# Designing a minibinder against a Clostridium hemerythrin-like protein

The target is a hemerythrin-like metal-binding protein from Clostridium, or possibly one domain of it.

Target sequence: MKLIWEKSLEIGYPDIDNQHKELLERINYFFESVNSGATKEEVIRILDFLEKYTNDHCKLEEEIQRKYNYGKYNQQCIQHQVFRNHLQDIRYIYESYGVTGAVINYMQQKILDFWNYHIQKLDKDFGRFLKEKCKVTI

The site is a helical surface running from Y73 to K110 of the target, with a mixture of hydrophobic, polar and charged side chains. The binder is a helical miniprotein of 66 residues.

Starting binder sequence: GLLEKYKRLFKAAADAGSEKALKNVRRKAGVSAFKAFGKDDKLSDQLDALAAEIYVKIEEVQRANQ

In silico complex, binder last:
Amino acid sequence: MKLIWEKSLEIGYPDIDNQHKELLERINYFFESVNSGATKEEVIRILDFLEKYTNDHCKLEEEIQRKYNYGKYNQQCIQHQVFRNHLQDIRYIYESYGVTGAVINYMQQKILDFWNYHIQKLDKDFGRFLKEKCKVTI
Amino acid sequence: GLLEKYKRLFKAAADAGSEKALKNVRRKAGVSAFKAFGKDDKLSDQLDALAAEIYVKIEEVQRANQ
Repeated sequence: MKLIWEKSLEIGYPDIDNQHKELLERINYFFESVNSGATKEEVIRILDFLEKYTNDHCKLEEEIQRKYNYGKYNQQCIQHQVFRNHLQDIRYIYESYGVTGAVINYMQQKILDFWNYHIQKLDKDFGRFLKEKCKVTI
Repeated sequence: GLLEKYKRLFKAAADAGSEKALKNVRRKAGVSAFKAFGKDDKLSDQLDALAAEIYVKIEEVQRANQ
């Protein structure tokens, strides 16, 4: 599976758009490595990246959303934390059961769920809000 | 079944206002969603949804205790 970057995914805030592009590239790298037989090190690297990404990305989005009084800010924060809970569960499972095909398949699904719901749905709504706000400000 | 068990535990933990109990049930529901994944995907999805509901309640309890 390969995620495709489309211009329609851009929300118009360069730091956020760059973070989304980095996320997509890293997810695609991981999905490709699974097709080629993902190593334990690759699994750990993607978990470490995603934990750092959600922390940094959530902080940046929250700052911008508070600055512009985005009405769905709490929904965004909840979804960021739900994904962090999935990552914590995956790390607990990995430490308990090792890196198995079942763990890798579960990781792929939760990563895909986050991309599809958060990036393609919630952040598009945030991007539409920013475009409307910027038109008024400019 | 397993879903009803965790729903009952969630209600008990929420009624007690116990952040510790809520966190424990959330983690168990999440791990059980993993164990069901690929075998009973409907149950896996339901357990994931329940874990998310429990997380929302944890946030409410944490804010109430501040």

All structures and binding effects here are model predictions, not experimental findings. Each mutant is built on the best design so far, called the reference, and is compared with it.

1. Once F37L is made, the binder is predicted to grip the target far more loosely than the reference does. F37 sits in a binder loop and rests against the target's N105, Y106 and Q109. With leucine there, the complex has no reliable predicted arrangement. Leucine is still hydrophobic, so the loss suggests that this patch needs the size or flat face of the ring.

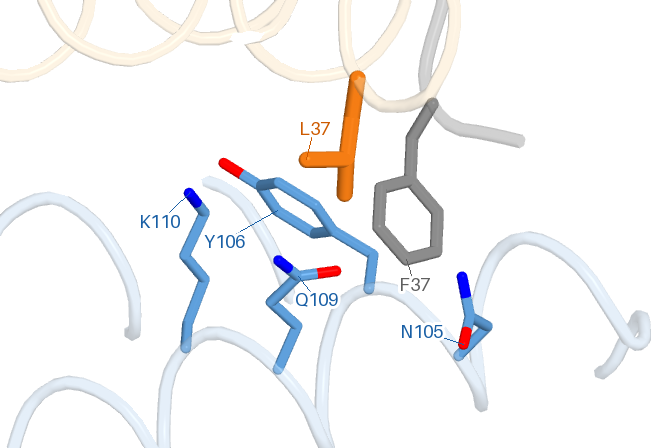
F37L beside target residues N105, Y106, Q109 and K110, with the old side chain in gray, the new one in orange and the target's residues in blue. Throughout, dashed lines are the polar contacts of just the one model drawn; the discussion ignores those that don't recur across predictions.

2. Between the reference and the E59T mutant, the better predicted binder is the mutant. Neither glutamate nor threonine at this position in binder helix 3 holds a steady contact with the target, although nearby V56 now packs against the target's I78. A shorter, uncharged side chain may let the helix settle closer, but the contacts do not establish this. E59T is carried forward.

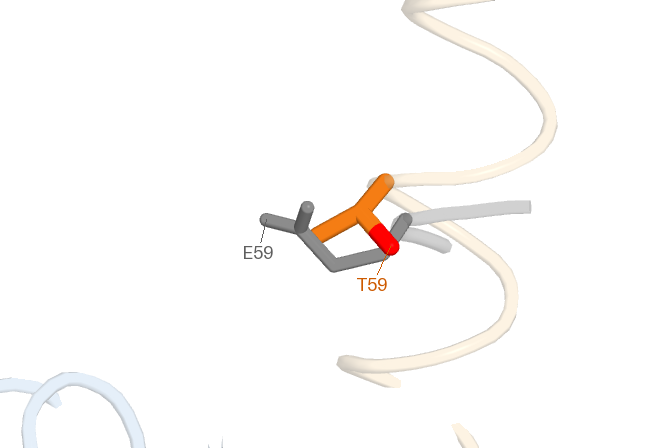
E59T, with no target residue close enough to be drawn.

3. Introducing A33S and D48N lowers the binder's predicted affinity. Position 33, in helix 2, only grazes the target's Y106 as either alanine or serine. In helix 3, D48 forms a hydrogen bond to Y106 and a salt bridge with the target's K110, whereas the neutral N48 makes neither and lies against the target's H86. Losing the charge pair is a plausible cost, but the two changes cannot be separated here. The reference stays.

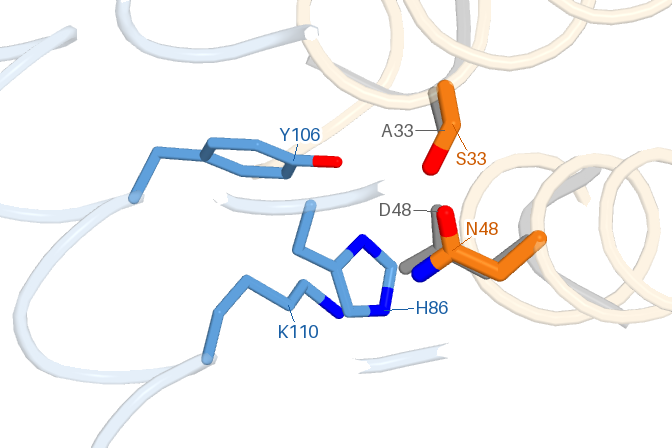
D48N and A33S, with target residues H86, Y106 and K110.

4. With R26L, the binder is expected to hold the target much more weakly than the reference does. R26, in helix 2, lies against the target's N85 and forms a salt bridge with its D89. The mutant cannot be placed on the target with confidence. Leucine offers neither the charge nor the reach of arginine, which probably leaves the acidic D89 without a partner.

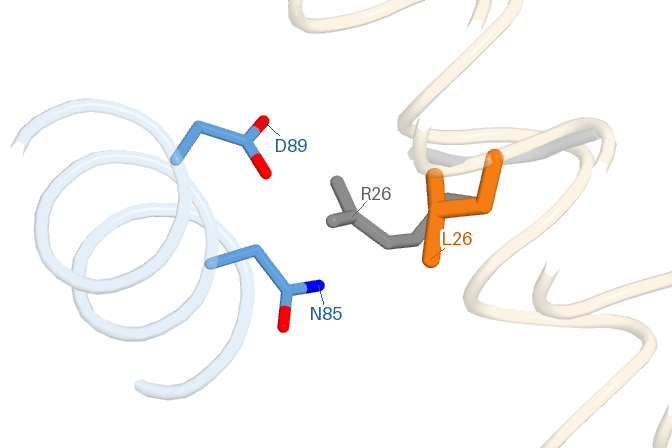
R26L, with the mutant laid onto the earlier design's pose, beside target residues N85 and D89.

5. F37L is now made on the reference that carries E59T, and of the two designs the reference is predicted to bind far better. The ring's packing against the target's N105, Y106 and Q109 again gives way to an uncertain binding mode. The gain in helix 3 evidently does not make up for a leucine in the loop.

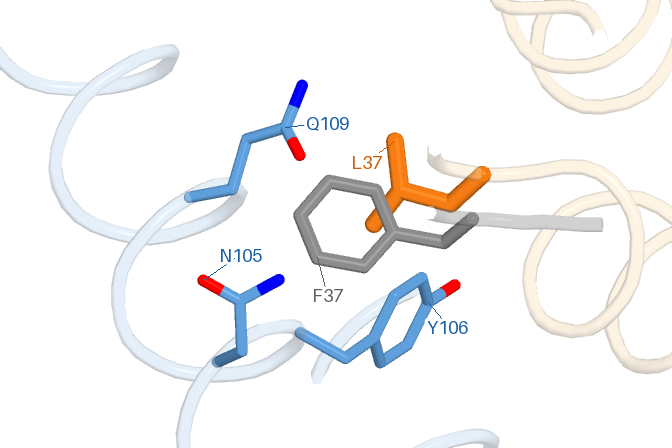
F37L beside target residues N105, Y106 and Q109.

6. Introducing F37Y and D48N leaves the predicted affinity about where it was. Tyrosine keeps the ring and the packing against the target's N105, Y106 and Q109. N48 has no salt bridge with the target's K110, but it touches H86 and this time keeps the hydrogen bond to Y106. D48N therefore need not be costly in every combination. Neither change is adopted.

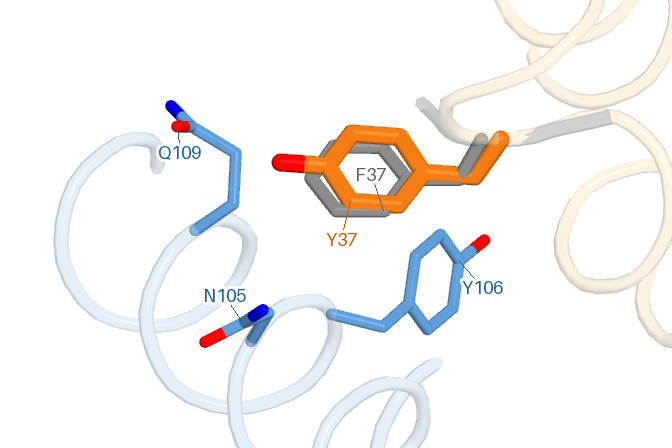
F37Y beside target residues N105, Y106 and Q109.

7. Once V56I is made, the binder is predicted to grip about as tightly as the reference does. Valine and isoleucine at this helix 3 position both pack against the target's I78. Both are branched and hydrophobic, and the extra carbon seems to add little. V56 stays.

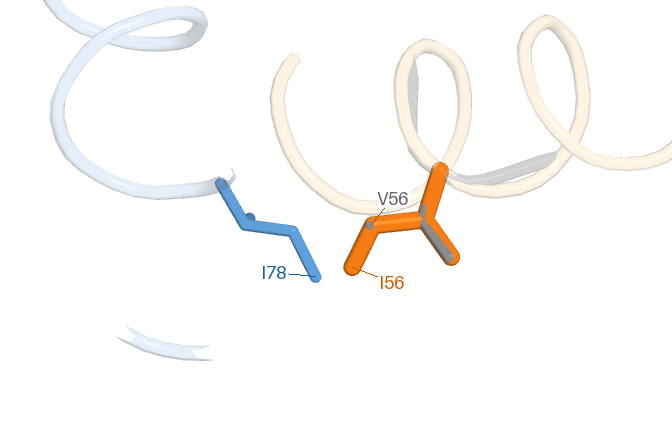
V56I beside target residue I78.

8. Between the reference and the mutant carrying F34W and F37H, the reference is the stronger predicted binder by a wide margin. F34, in helix 2, fits among the target's I93, A102, V103 and Y106. Tryptophan keeps I93 and Y106 and reaches Y97, but loses A102 and V103, while H37 keeps Y106 and Q109 but loses N105. In helix 3, Y55 gains a contact with the target's N85 and V56 leaves I78. Tryptophan may be too bulky to seat well, and histidine too small or polar, but either change could account for the loss.

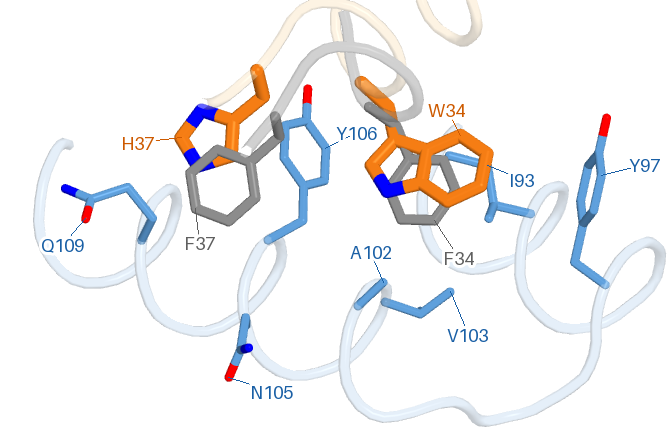
F34W and F37H among target residues I93, Y97, A102, V103, N105, Y106 and Q109.

9. Introducing F34K and A52V sharply lowers the predicted affinity. Before the changes, F34 fills its hydrophobic patch and A52, in helix 3, just brushes the target's V82. Afterwards, no dependable binding mode emerges. Placing a charged lysine among the target's I93, A102 and V103 should be unfavorable, although this pair alone cannot assign the blame.

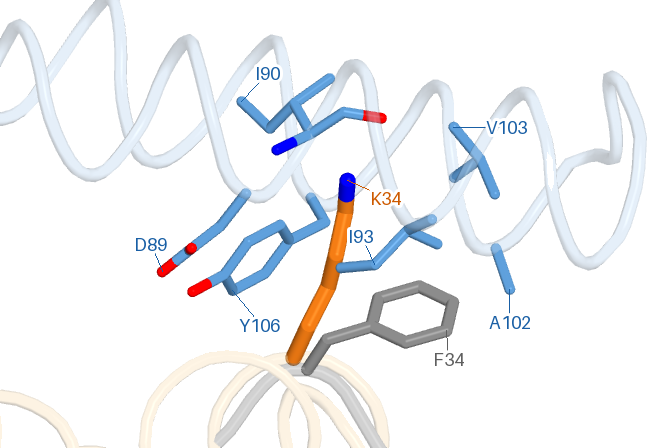
F34K, with the mutant laid onto the earlier design's pose, among target residues D89, I90, I93, A102, V103 and Y106.

10. With A52V alone, the modelled grip is about as tight as that of the reference. Valine packs against the target's V82, which alanine hardly reaches. However, V56 loses the target's I78, and D48 moves its hydrogen bond from the target's Y106 to H86, so gains and losses may cancel. A52V is not kept, but its tolerance points to F34K as the main problem in the previous mutant.

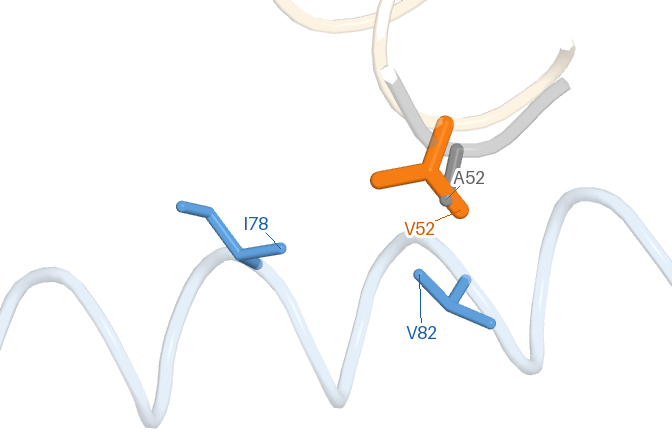
A52V beside target residues I78 and V82.

11. Of the reference and the A33R mutant, the reference is predicted to bind much better. A33 makes only glancing contact with the target's Y106, yet arginine here leaves the binder without a convincing placement. A long, positive side chain may crowd Y106 or be repelled by the target's nearby K110. A residue with little contact may still have little room to grow.

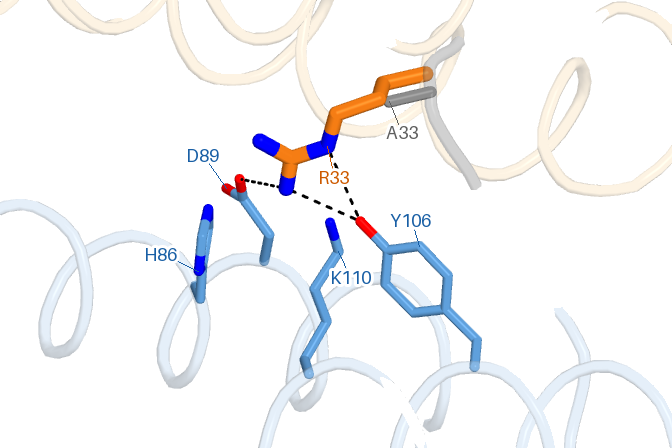
A33R near target residues H86, D89, Y106 and K110.

12. Introducing F37M greatly reduces the predicted affinity. Methionine still touches the target's N105, Y106 and Q109, and D48 loses its hydrogen bond to Y106. That bond also disappears with A52V at no net cost, so it is a poor explanation by itself. Taken with the leucine and tyrosine mutants, this suggests that a rigid aromatic ring supplies something a flexible chain cannot, even against the same neighbors.

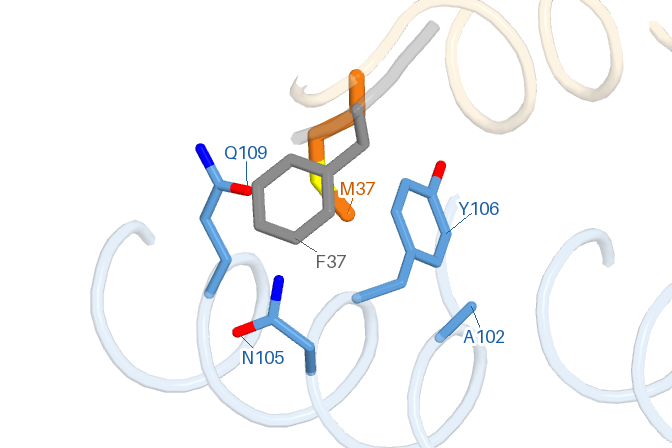
F37M beside target residues A102, N105, Y106 and Q109.

13. Once R27L and A52K are made, the binder is predicted to grip more tightly than the reference does. In helix 2, R27 hardly engages the target's D89 and Y92, whereas leucine packs against Y92, a suitable aromatic partner for it. K52 packs against the target's V82, presumably through the hydrocarbon part of its side chain. D48 loses its hydrogen bond to the target's Y106. Neither change is tested alone, so the gain belongs to the pair, and both are carried forward.

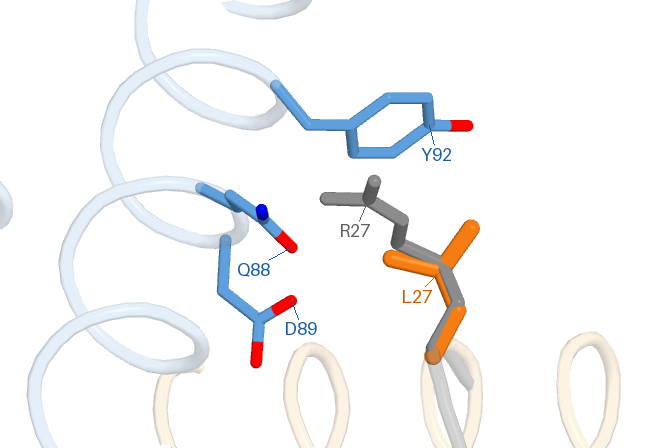
R27L beside target residues Q88, D89 and Y92.

14. Between the new reference and the Y55Q mutant, the better predicted binder is the mutant. Y55, in helix 3, rests against the target's Q81. Glutamine keeps that contact and adds a hydrogen bond to the target's N85. Farther along the helix, T59 now packs against the target's I78 and R63 forms a hydrogen bond to its N74. A slimmer amide seems to suit these polar neighbors and may let the end of the helix lie closer. Y55Q is carried forward.

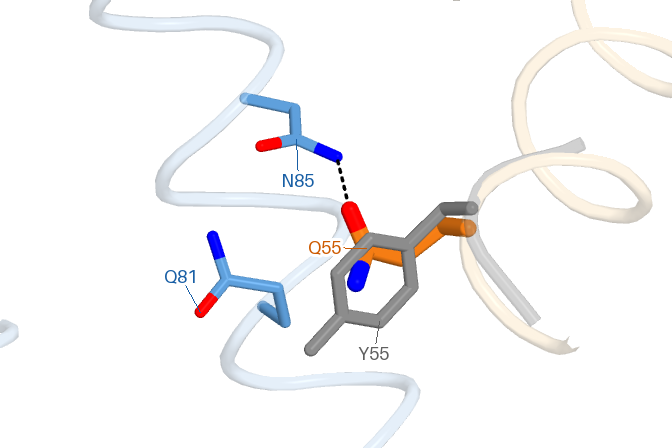
Y55Q beside target residues Q81 and N85.

15. Introducing F37Y and R63K keeps the predicted affinity roughly unchanged. Tyrosine again preserves the packing against the target's N105, Y106 and Q109. Lysine only skims the target's N74, so the hydrogen bond made by R63 is lost without an evident penalty. The reference stays.

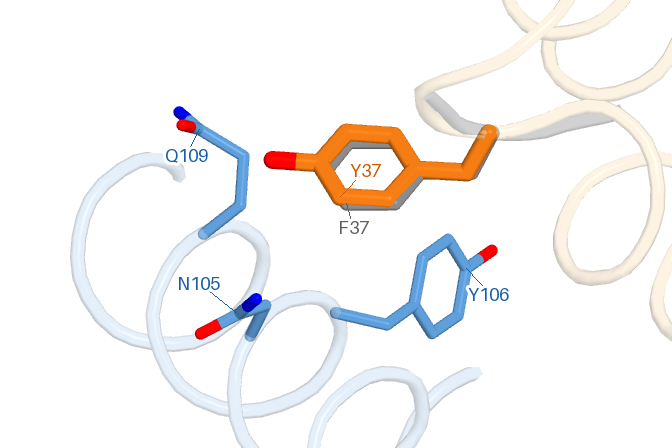
F37Y beside target residues N105, Y106 and Q109.

16. With F37Y alone, the binder is expected to hold the target about as tightly as the reference does. The ring remains against the target's Y106 and Q109, although the N105 contact drops away. The added hydroxyl appears to be tolerated without helping, which supports the ring as the important feature. F37 stays.

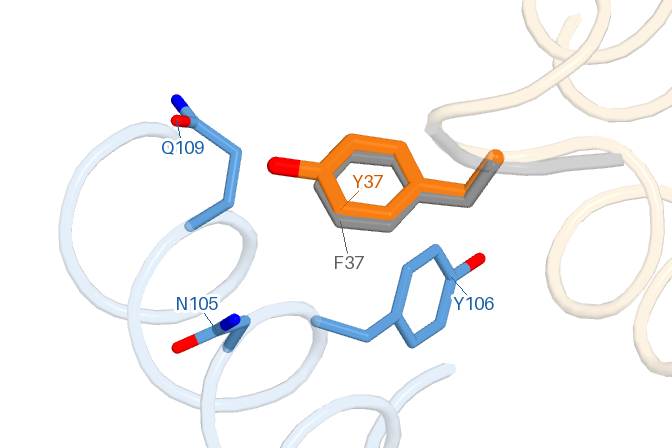
F37Y beside target residues N105, Y106 and Q109.

17. Of the reference and the R63S mutant, neither is predicted to be clearly the better binder. Serine gives up the hydrogen bond to the target's N74 and makes no lasting contact in its place. As the R63K pairing also suggests, this bond at the edge of the interface probably contributes little. R63 stays.

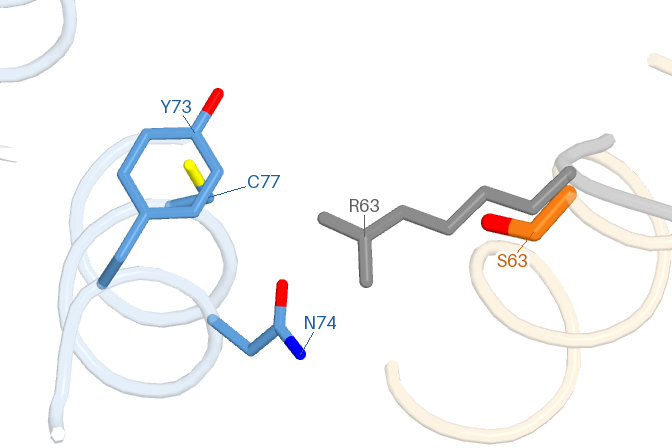
R63S near target residues Y73, N74 and C77.

The best design overall is the reference reached with mutant 14, carrying R27L, A52K, Y55Q and E59T. It is predicted to bind far better than the starting design, with a confidently modelled interface.

Final binder sequence: GLLEKYKRLFKAAADAGSEKALKNVRLKAGVSAFKAFGKDDKLSDQLDALAKEIQVKITEVQRANQ

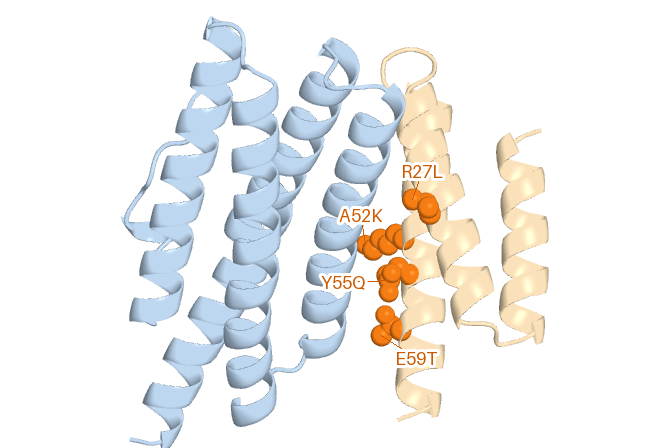
The whole final complex, with the target in pale blue, the binder in pale orange and the side chains that differ from the start as orange spheres.

The predictions favor a binder built around F34, F37 and R26. Phenylalanine at 34 fits the target's hydrophobic patch of I93, Y97, A102, V103 and Y106. Position 37 needs phenylalanine or tyrosine against the target's Y106 and Q109, and arginine at 26 supplies a positive partner for the target's D89. The binder's V31 packing on Y92 and K35 hydrogen bond to Y97 persist in the final design, but neither is tested.

Around this core, the predictions favor L27 against the target's Y92 together with K52 against V82, glutamine at 55 beside Q81 and N85, and threonine rather than glutamate at 59. Valine or isoleucine serves at 56 against the target's I78, and position 63 is permissive. Aspartate at 48, facing the target's K110, is a reasonable choice, though the evidence that it is needed is mixed.

The changes to avoid, on these predictions, are leucine or methionine at 37, leucine at 26, arginine at 33, probably lysine at 34, and the combination of tryptophan at 34 with histidine at 37.